How does a small protein take hold of a β-strand whose backbone needs hydrogen-bond partners, while the side chains around it range from oily to charged? That is the problem posed by this site on a DUF302 domain-containing protein. Every structure and every effect on binding described here is computed, not measured.

Target sequence: MQKVEQELQKEGFKILTTIDAQAKFKEKLDIDFPKYMILGACNPKLAHKAISTEWNIGLLLPCNVIVYEKNNKVWVGIMKPTAAMSSVENEALEGLASEVEAKLKRTFDNI

Starting minibinder, 80 residues: SGMYRRVLRRLQRLRRDGVDSLAEVEEAFEEAVEFLRVTEPYRDLPRYRRMRREILRLADKLTIEFWRRQGVILVAIPEN

The two are predicted to dock like this:
């Protein structure tokens, strides 16, 4: 968990939101669930550019990162920006999506 | 064990030839879990420890590759 946040910060991403699914499922449904976190990561400069380019892109923000435990391993995942934005037909976003994706790939390479 | 070879071959085939759906990954993973459950009493024997580790390794790689094709970056980090 802390390593994920550290590597994100090196690329300008900050964790803005956190959903502790394990705790939430226990609280709301009384279900014991494995550790599972959903993190909302945002690079403010890139988010400002994205929204300025396509106002409704906020429906796809922030970048959600999942972190969960399974089989004695910690899994970390994210949807590629180019895949997430593929449903939005705005050519001006292509360069931005690629830039964000390059930053996230470096983050994941170093975790 | 015949079960080990069946599970291993399925995982290797799916990784080599590709996976068409999440259901195929889930089925392959469910078979791997069943092998681990059945072999749990023998987990400390060197032969079984090696077989179980190999099955898990291939299942993880298949999962990562399948999601990569869906536009998802997944990484697995050992806790120990």
């Amino acid at each position: 968990m802390q390593k994920v946040e550290q590597e994100l910060q090196k690329e300008g991403f900050k964790i803005l939101t956190t959903i502790d699914a394990q705790a939430k499922f226990k609280e709301k449904l009384d279900i014991d669930f494995p550790k599972y976190m959903i993190l909302g990561a945002c690079n403010p400069k890139l988010a400002h550019k994205a929204i300025s380019t396509e106002w409704n892109i906020g429906l796809l923000l922030p970048c959600n990162v999942i972190v969960y435990e399974k089989n004695n391993k910690v899994w970390v995942g994210i949807m590629k920006p180019t895949a997430a934005m593929s449903s939005v037909e705005n050519e001006a976003l292509e360069g931005l999506a690629s830039e964000v994706e390059a930053k996230l790939k470096r983050t994941f390479d170093n975790i | 064990s015949g079960m080990y070879r069946r599970v291993l071959r399925r995982l290797q085939r799916l990784r080599r030839d590709g996976v068409d759906s999440l259901a195929e990954v889930e089925e392959a993973f469910e078979e791997a879990v069943e092998f681990l459950r059945v072999t749990e009493p023998y987990r400390d024997l060197p032969r079984y420890r090696r077989m179980r580790r190999e099955i898990l390794r291939l299942a993880d790689k298949l999962t990562i590759e399948f999601w990569r094709r869906q536009g998802v970056i997944l990484v697995a980090i050992p806790e120990n």

The binder's strand pairs with the backbone of target Val74, Val76 and Ile78, while its third helix lies against target Lys73 and Trp75. Each variant is made from, and compared with, the best design so far, called the template. Mutations always refer to the binder.

Problem 1. Would F29M+G71A+I77M change how the binder holds the target?

Solution. Yes, it is predicted to bind far more weakly, and the template stays. Binder Phe29, in the second helix, has no stable target contact, but loop residue Gly71 hydrogen-bonds to the backbone of target Lys80, and strand residue Ile77 pairs with target Val74 and touches Ile111. The variant cannot be placed reliably on the target. The loop may need glycine's flexibility, though no mutation is isolated.

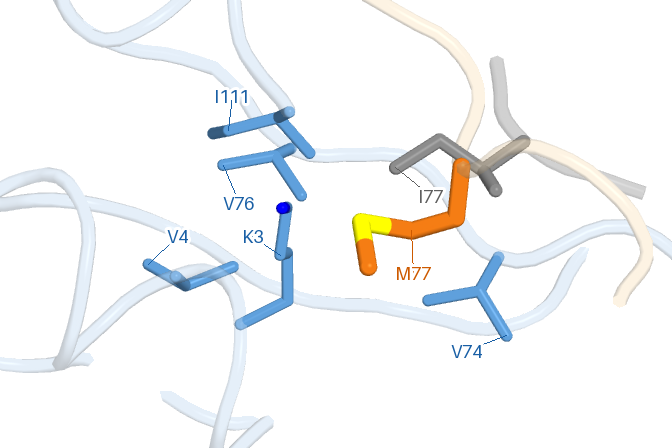
I77M near target Val74, Val76 and Ile111, with the old side chain gray, the new one orange and target residues blue. Only one of the repeated predictions is pictured each time, with dashes for its possible hydrogen bonds; a bond that most other predictions lack is treated as absent in the text.

Problem 2. Should V33Q+V75I bind worse than the template?

Solution. No, it is predicted to bind better, and becomes the template. At binder strand position 75, isoleucine keeps valine's contacts with target Val76 and Phe108 and also reaches Ile111. Binder Gln33, in the second helix, now grazes target Lys70, and binder Leu56 meets target Asn71. The extra carbon at 75 may fill a hydrophobic gap, but either mutation could contribute.

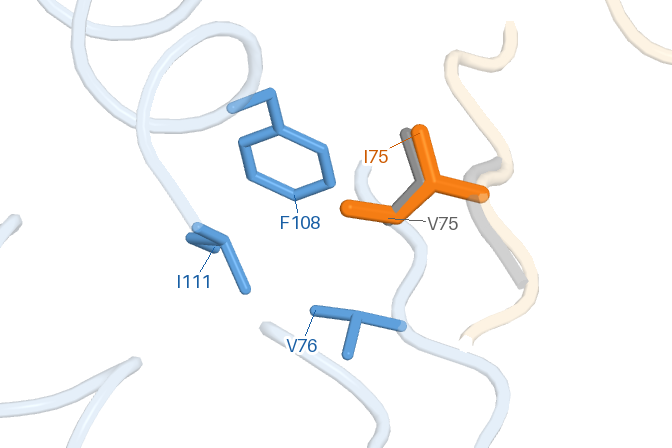
V75I beside target Val76, Phe108 and Ile111.

Problem 3. Would E79L tighten or loosen the grip?

Solution. Likely neither, by prediction, so it is not kept. In the binder's terminal loop, leucine removes a negative charge near target Glu69, while preserving the backbone bond to target Asn72 and the packing against Asn72, Lys73 and Val74. That repulsion apparently costs little.

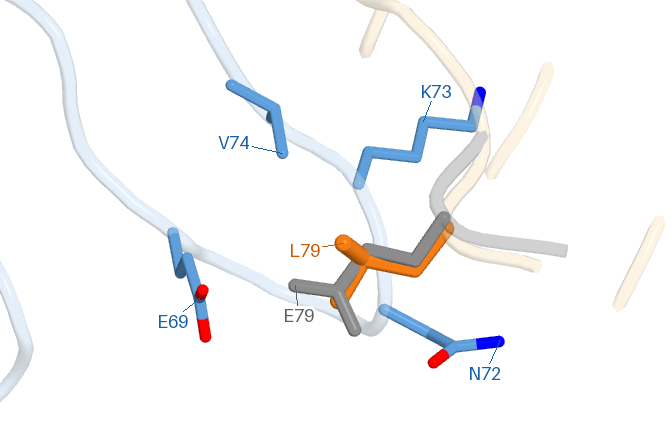
E79L among target Glu69, Asn72, Lys73 and Val74.

Problem 4. Would D60T+T63S+I77V bind any differently from the template?

Solution. Yes, predicted binding is far weaker. In the template's third helix, Asp60 forms a salt bridge with target Lys73, and both Asp60 and Thr63 rest on target Trp75. The variant removes that charge and shortens Thr63 and strand residue Ile77, leaving no trustworthy bound structure. Lost attraction and packing are plausible causes.

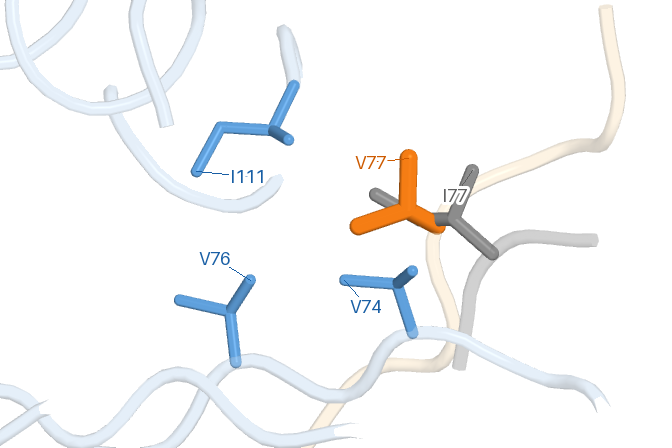
I77V near target Val74, Val76 and Ile111.

Problem 5. Should we expect I64L to bind worse than the template?

Solution. Yes, it is predicted to bind far worse. Binder Ile64, in the third helix, presses against target Trp75, and with leucine no dependable complex emerges. The two side chains are isomers, so the fit against the indole ring seems to depend on where the side chain branches.

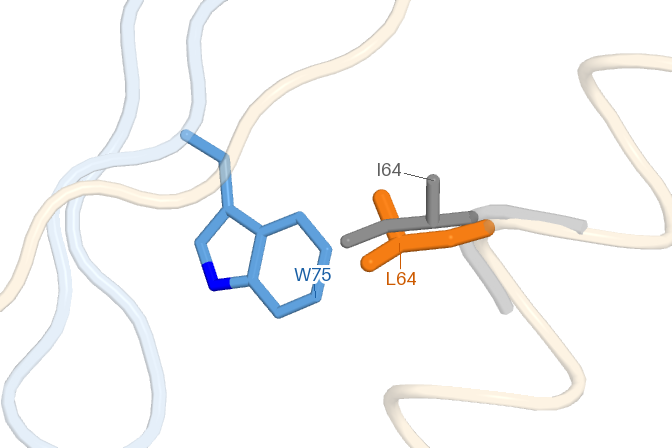
I64L beside target Trp75.

Problem 6. Would L56E+R68D+E79L tighten or loosen the grip?

Solution. It is predicted to tighten it, and this variant becomes the template. In the binder's third helix, position 56 trades packing against target Asn71 for a salt bridge with Lys73. Binder Asp68 forms a salt bridge and a backbone hydrogen bond with target Lys80, where arginine had no lasting contact. Binder Leu79 now lies against target Glu69, while binder Val72 loses its packing with target Met79. Since E79L alone changes little, charge pairing with the two lysines is the likelier explanation, although the mutations may cooperate.

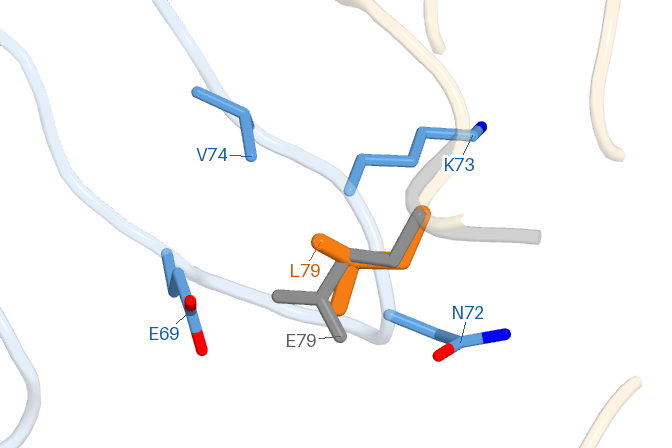
E79L with target Glu69, Asn72, Lys73 and Val74.

Problem 7. Would P78K leave the binder binding any differently?

Solution. No, predicted binding is essentially unchanged, and the template stays. Pro78, on the binder's strand, only brushes target Asn72 and Lys73, and lysine finds no steady partner. Little seems to be lost or gained.

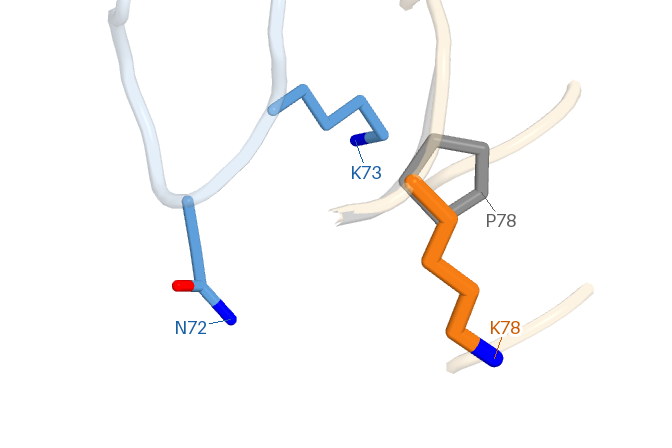
P78K near target Asn72 and Lys73.

Problem 8. Should the F29V variant bind worse than the template?

Solution. No, it is predicted to bind far better, and becomes the template. Phe29, in the binder's second helix, has by now settled against target Asn71 and Trp75, whereas valine merely skims Asn71. Binder Leu79 also loses its backbone bond to target Asn72. These contacts do not explain the gain; perhaps the smaller residue lets the helices sit more comfortably.

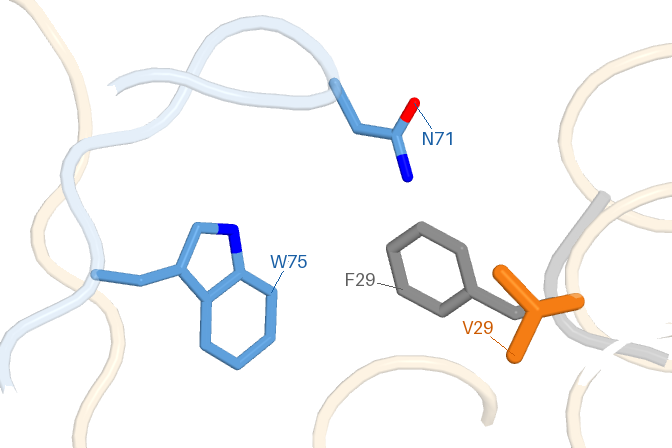
F29V near target Asn71 and Trp75.

Problem 9. Would V72D+I73L+I77K tighten or loosen the grip?

Solution. The prediction is a much looser grip, with no reliable bound arrangement. On the template's strand, Val72 hardly touches the target, but Ile73 nestles among target Ile78, Lys80, Lys105 and Phe108, and Ile77 meets target Ile111. Bringing two charges toward this largely nonpolar surface may be costly, though the three effects cannot be separated.

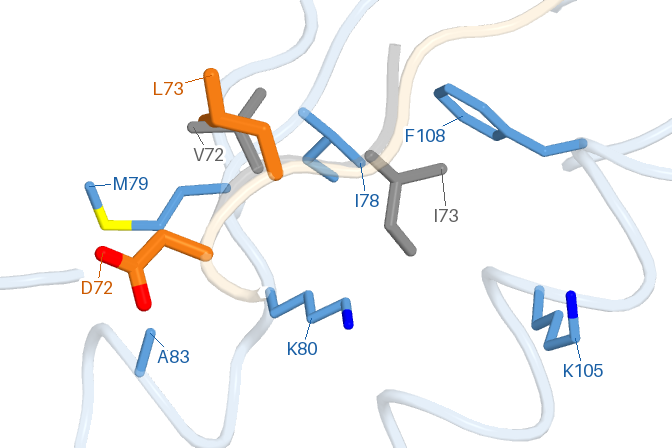
V72D+I73L near target Ile78, Met79, Lys80, Lys105 and Phe108.

Problem 10. Would I73F bind any differently from the template?

Solution. No, it is computed to bind about equally and is not kept. Phenylalanine preserves isoleucine's contacts, including the backbone bond to target Ile78, and extends to target Glu101 and Leu104. Binder Leu79 also regains target Glu69. Touching more residues need not improve predicted binding.

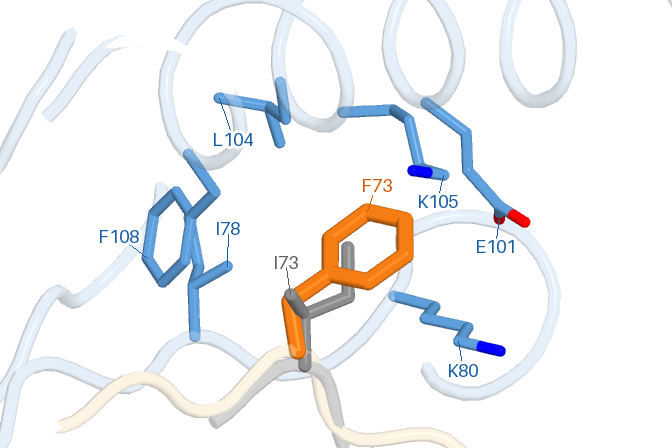
I73F among target Ile78, Lys80, Glu101, Leu104, Lys105 and Phe108.

Problem 11. Is E26R+I73W likely to bind worse than the template?

Solution. Yes, it is predicted to bind worse. Binder position 26, in the second helix, has no stable target contact before or after. Binder Trp73 reaches the same target residues as phenylalanine, but binder Ile75 loses target Ile111, even as contacts with target Met79 and Asn72 return. The larger ring may displace the strand, or the charge reversal at 26 may act indirectly.

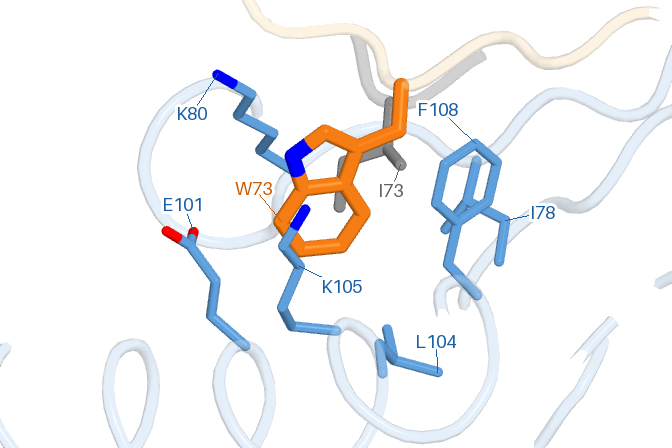
I73W among target Ile78, Lys80, Glu101, Leu104, Lys105 and Phe108.

Problem 12. Would V19T+M51Q+L58N tighten or loosen the grip?

Solution. Neither is expected, and the template stays. Binder position 19 lies in a loop, and 51 and 58 in the third helix. None steadily engages the target before or after, which probably explains why polar replacements are tolerated.

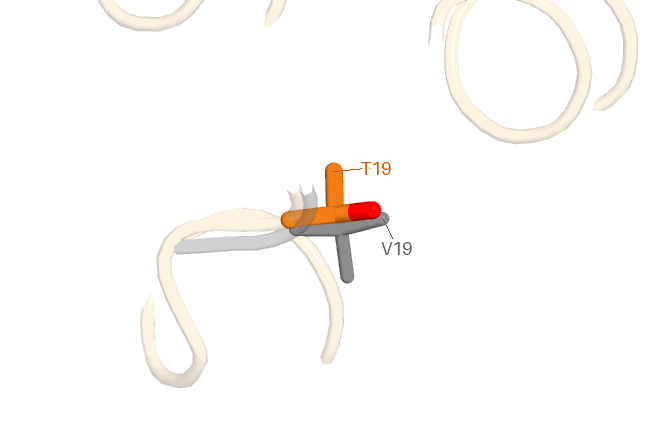
V19T, with no target residue close enough to draw.

Problem 13. Would L58T+D68E+I75V change how strongly the binder binds?

Solution. No, the prediction is about the same, so the template stays. Binder position 58 remains off the interface. Binder Glu68 keeps the salt bridge to target Lys80 without aspartate's backbone bond, and binder Val75 gives up target Ile111. Neither lost contact seems essential here, a caution against crediting V75I alone in Problem 2.

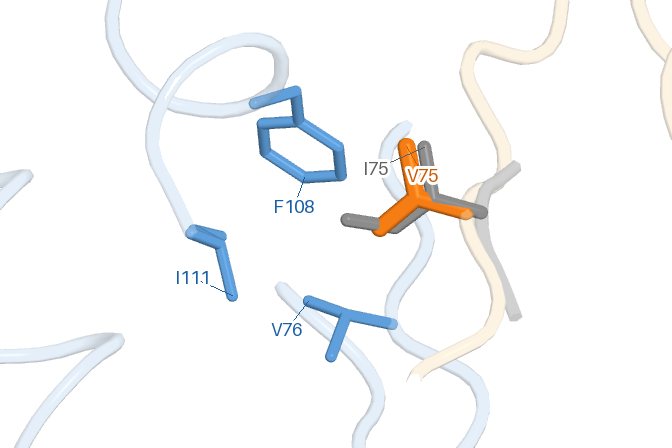
I75V beside target Val76, Phe108 and Ile111.

Problem 14. Should L74Y bind worse than the template?

Solution. Yes, modelled binding is weaker. Leu74, on the binder's strand, leans on target Trp75. Tyrosine keeps that contact, adds target Val76 and Gly77, and hydrogen-bonds to target Tyr68, while binder Leu79 regains its bond to target Asn72. The contacts do not account for the loss; crowding or the cost of stripping water from the hydroxyl might.

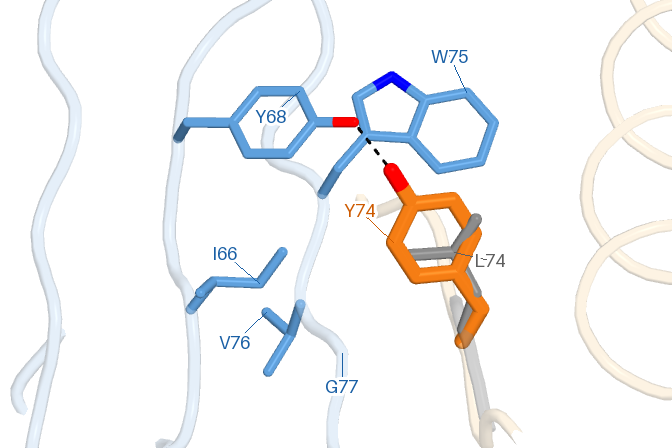
L74Y near target Tyr68, Trp75, Val76 and Gly77.

Problem 15. Would D68E+I73M tighten or loosen the grip?

Solution. Likely neither, as computed, and the template stays. Binder Glu68 again retains only the salt bridge to target Lys80. Binder Met73 keeps its backbone bond to target Ile78 but exchanges packing there for target Leu104, and binder Val72 picks up target Met79. These small changes may balance out.

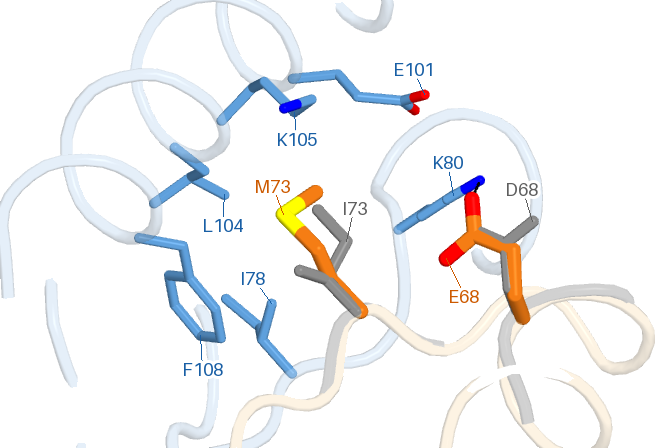
D68E+I73M near target Ile78, Lys80, Leu104, Lys105 and Phe108.

Problem 16. Would I75M bind any differently from the template?

Solution. Yes, it is predicted to bind more weakly. Methionine keeps the backbone bond to target Val76 and the packing against Val76, Phe108 and Ile111, so the contacts offer no explanation. Isoleucine and valine both branch at the β-carbon, which favors a strand, and flexible methionine may hold that shape less well.

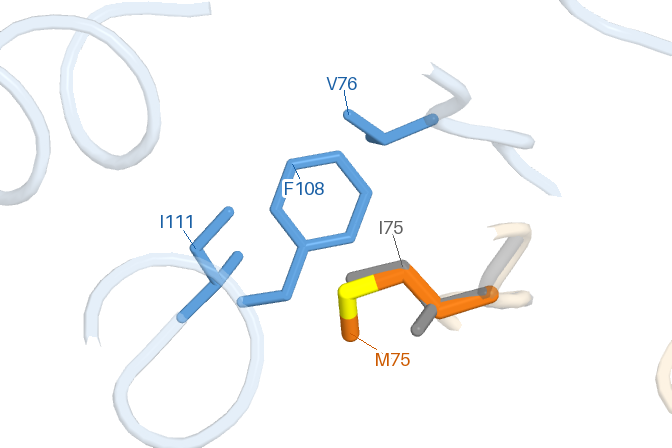
I75M beside target Val76, Phe108 and Ile111.

Problem 17. Should I73L+I75F bind worse than the template?

Solution. Yes, predicted binding is worse, although both binder strand positions keep all their target partners. Losing β-branching at 75 would fit the methionine result, but the ring's bulk or the leucine at 73 could also be responsible.

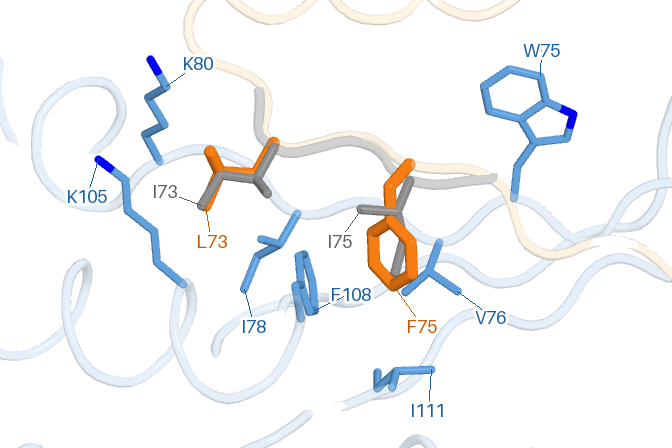
I73L+I75F near target Val76, Ile78, Lys80, Lys105, Phe108 and Ile111.

The best design overall is the variant from Problem 8, carrying F29V+V33Q+L56E+R68D+V75I+E79L. It is predicted to bind far better than the start, and its interface is modelled with confidence.

Its sequence: SGMYRRVLRRLQRLRRDGVDSLAEVEEAVEEAQEFLRVTEPYRDLPRYRRMRREIERLADKLTIEFWDRQGVILIAIPLN

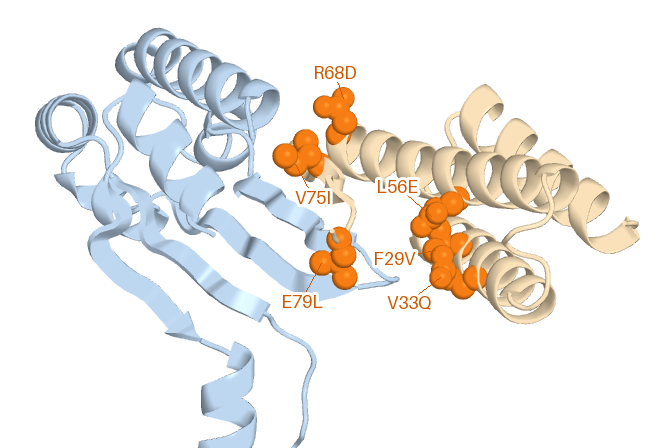
The whole final complex, with the target pale blue, the binder pale orange and side chains that differ from the start as orange spheres.

The predictions favor a binder whose Gly71, Ile73, Ile75 and Ile77 pair with the backbone of target Lys80, Ile78, Val76 and Val74. Binder position 75 does best with isoleucine or valine against target Phe108, while 73 accepts isoleucine, phenylalanine or methionine. Around target Trp75, they favor binder Thr63, Ile64, Leu74 and Ala76, with valine rather than phenylalanine at nearby 29. Acidic side chains suit binder positions 56 and 60, facing target Lys73, and 68, facing target Lys80.

The clearest things to avoid in the binder are leucine at 64, tyrosine at 74 and methionine at 75. Combined mutations also cast doubt on tryptophan at 73, phenylalanine at 75, charges at 72 and 77, and replacing Asp60, Thr63, Gly71 or Ile77. Overall, the predictions favor well-fitting shapes and matched charges over larger side chains that simply touch more of the target.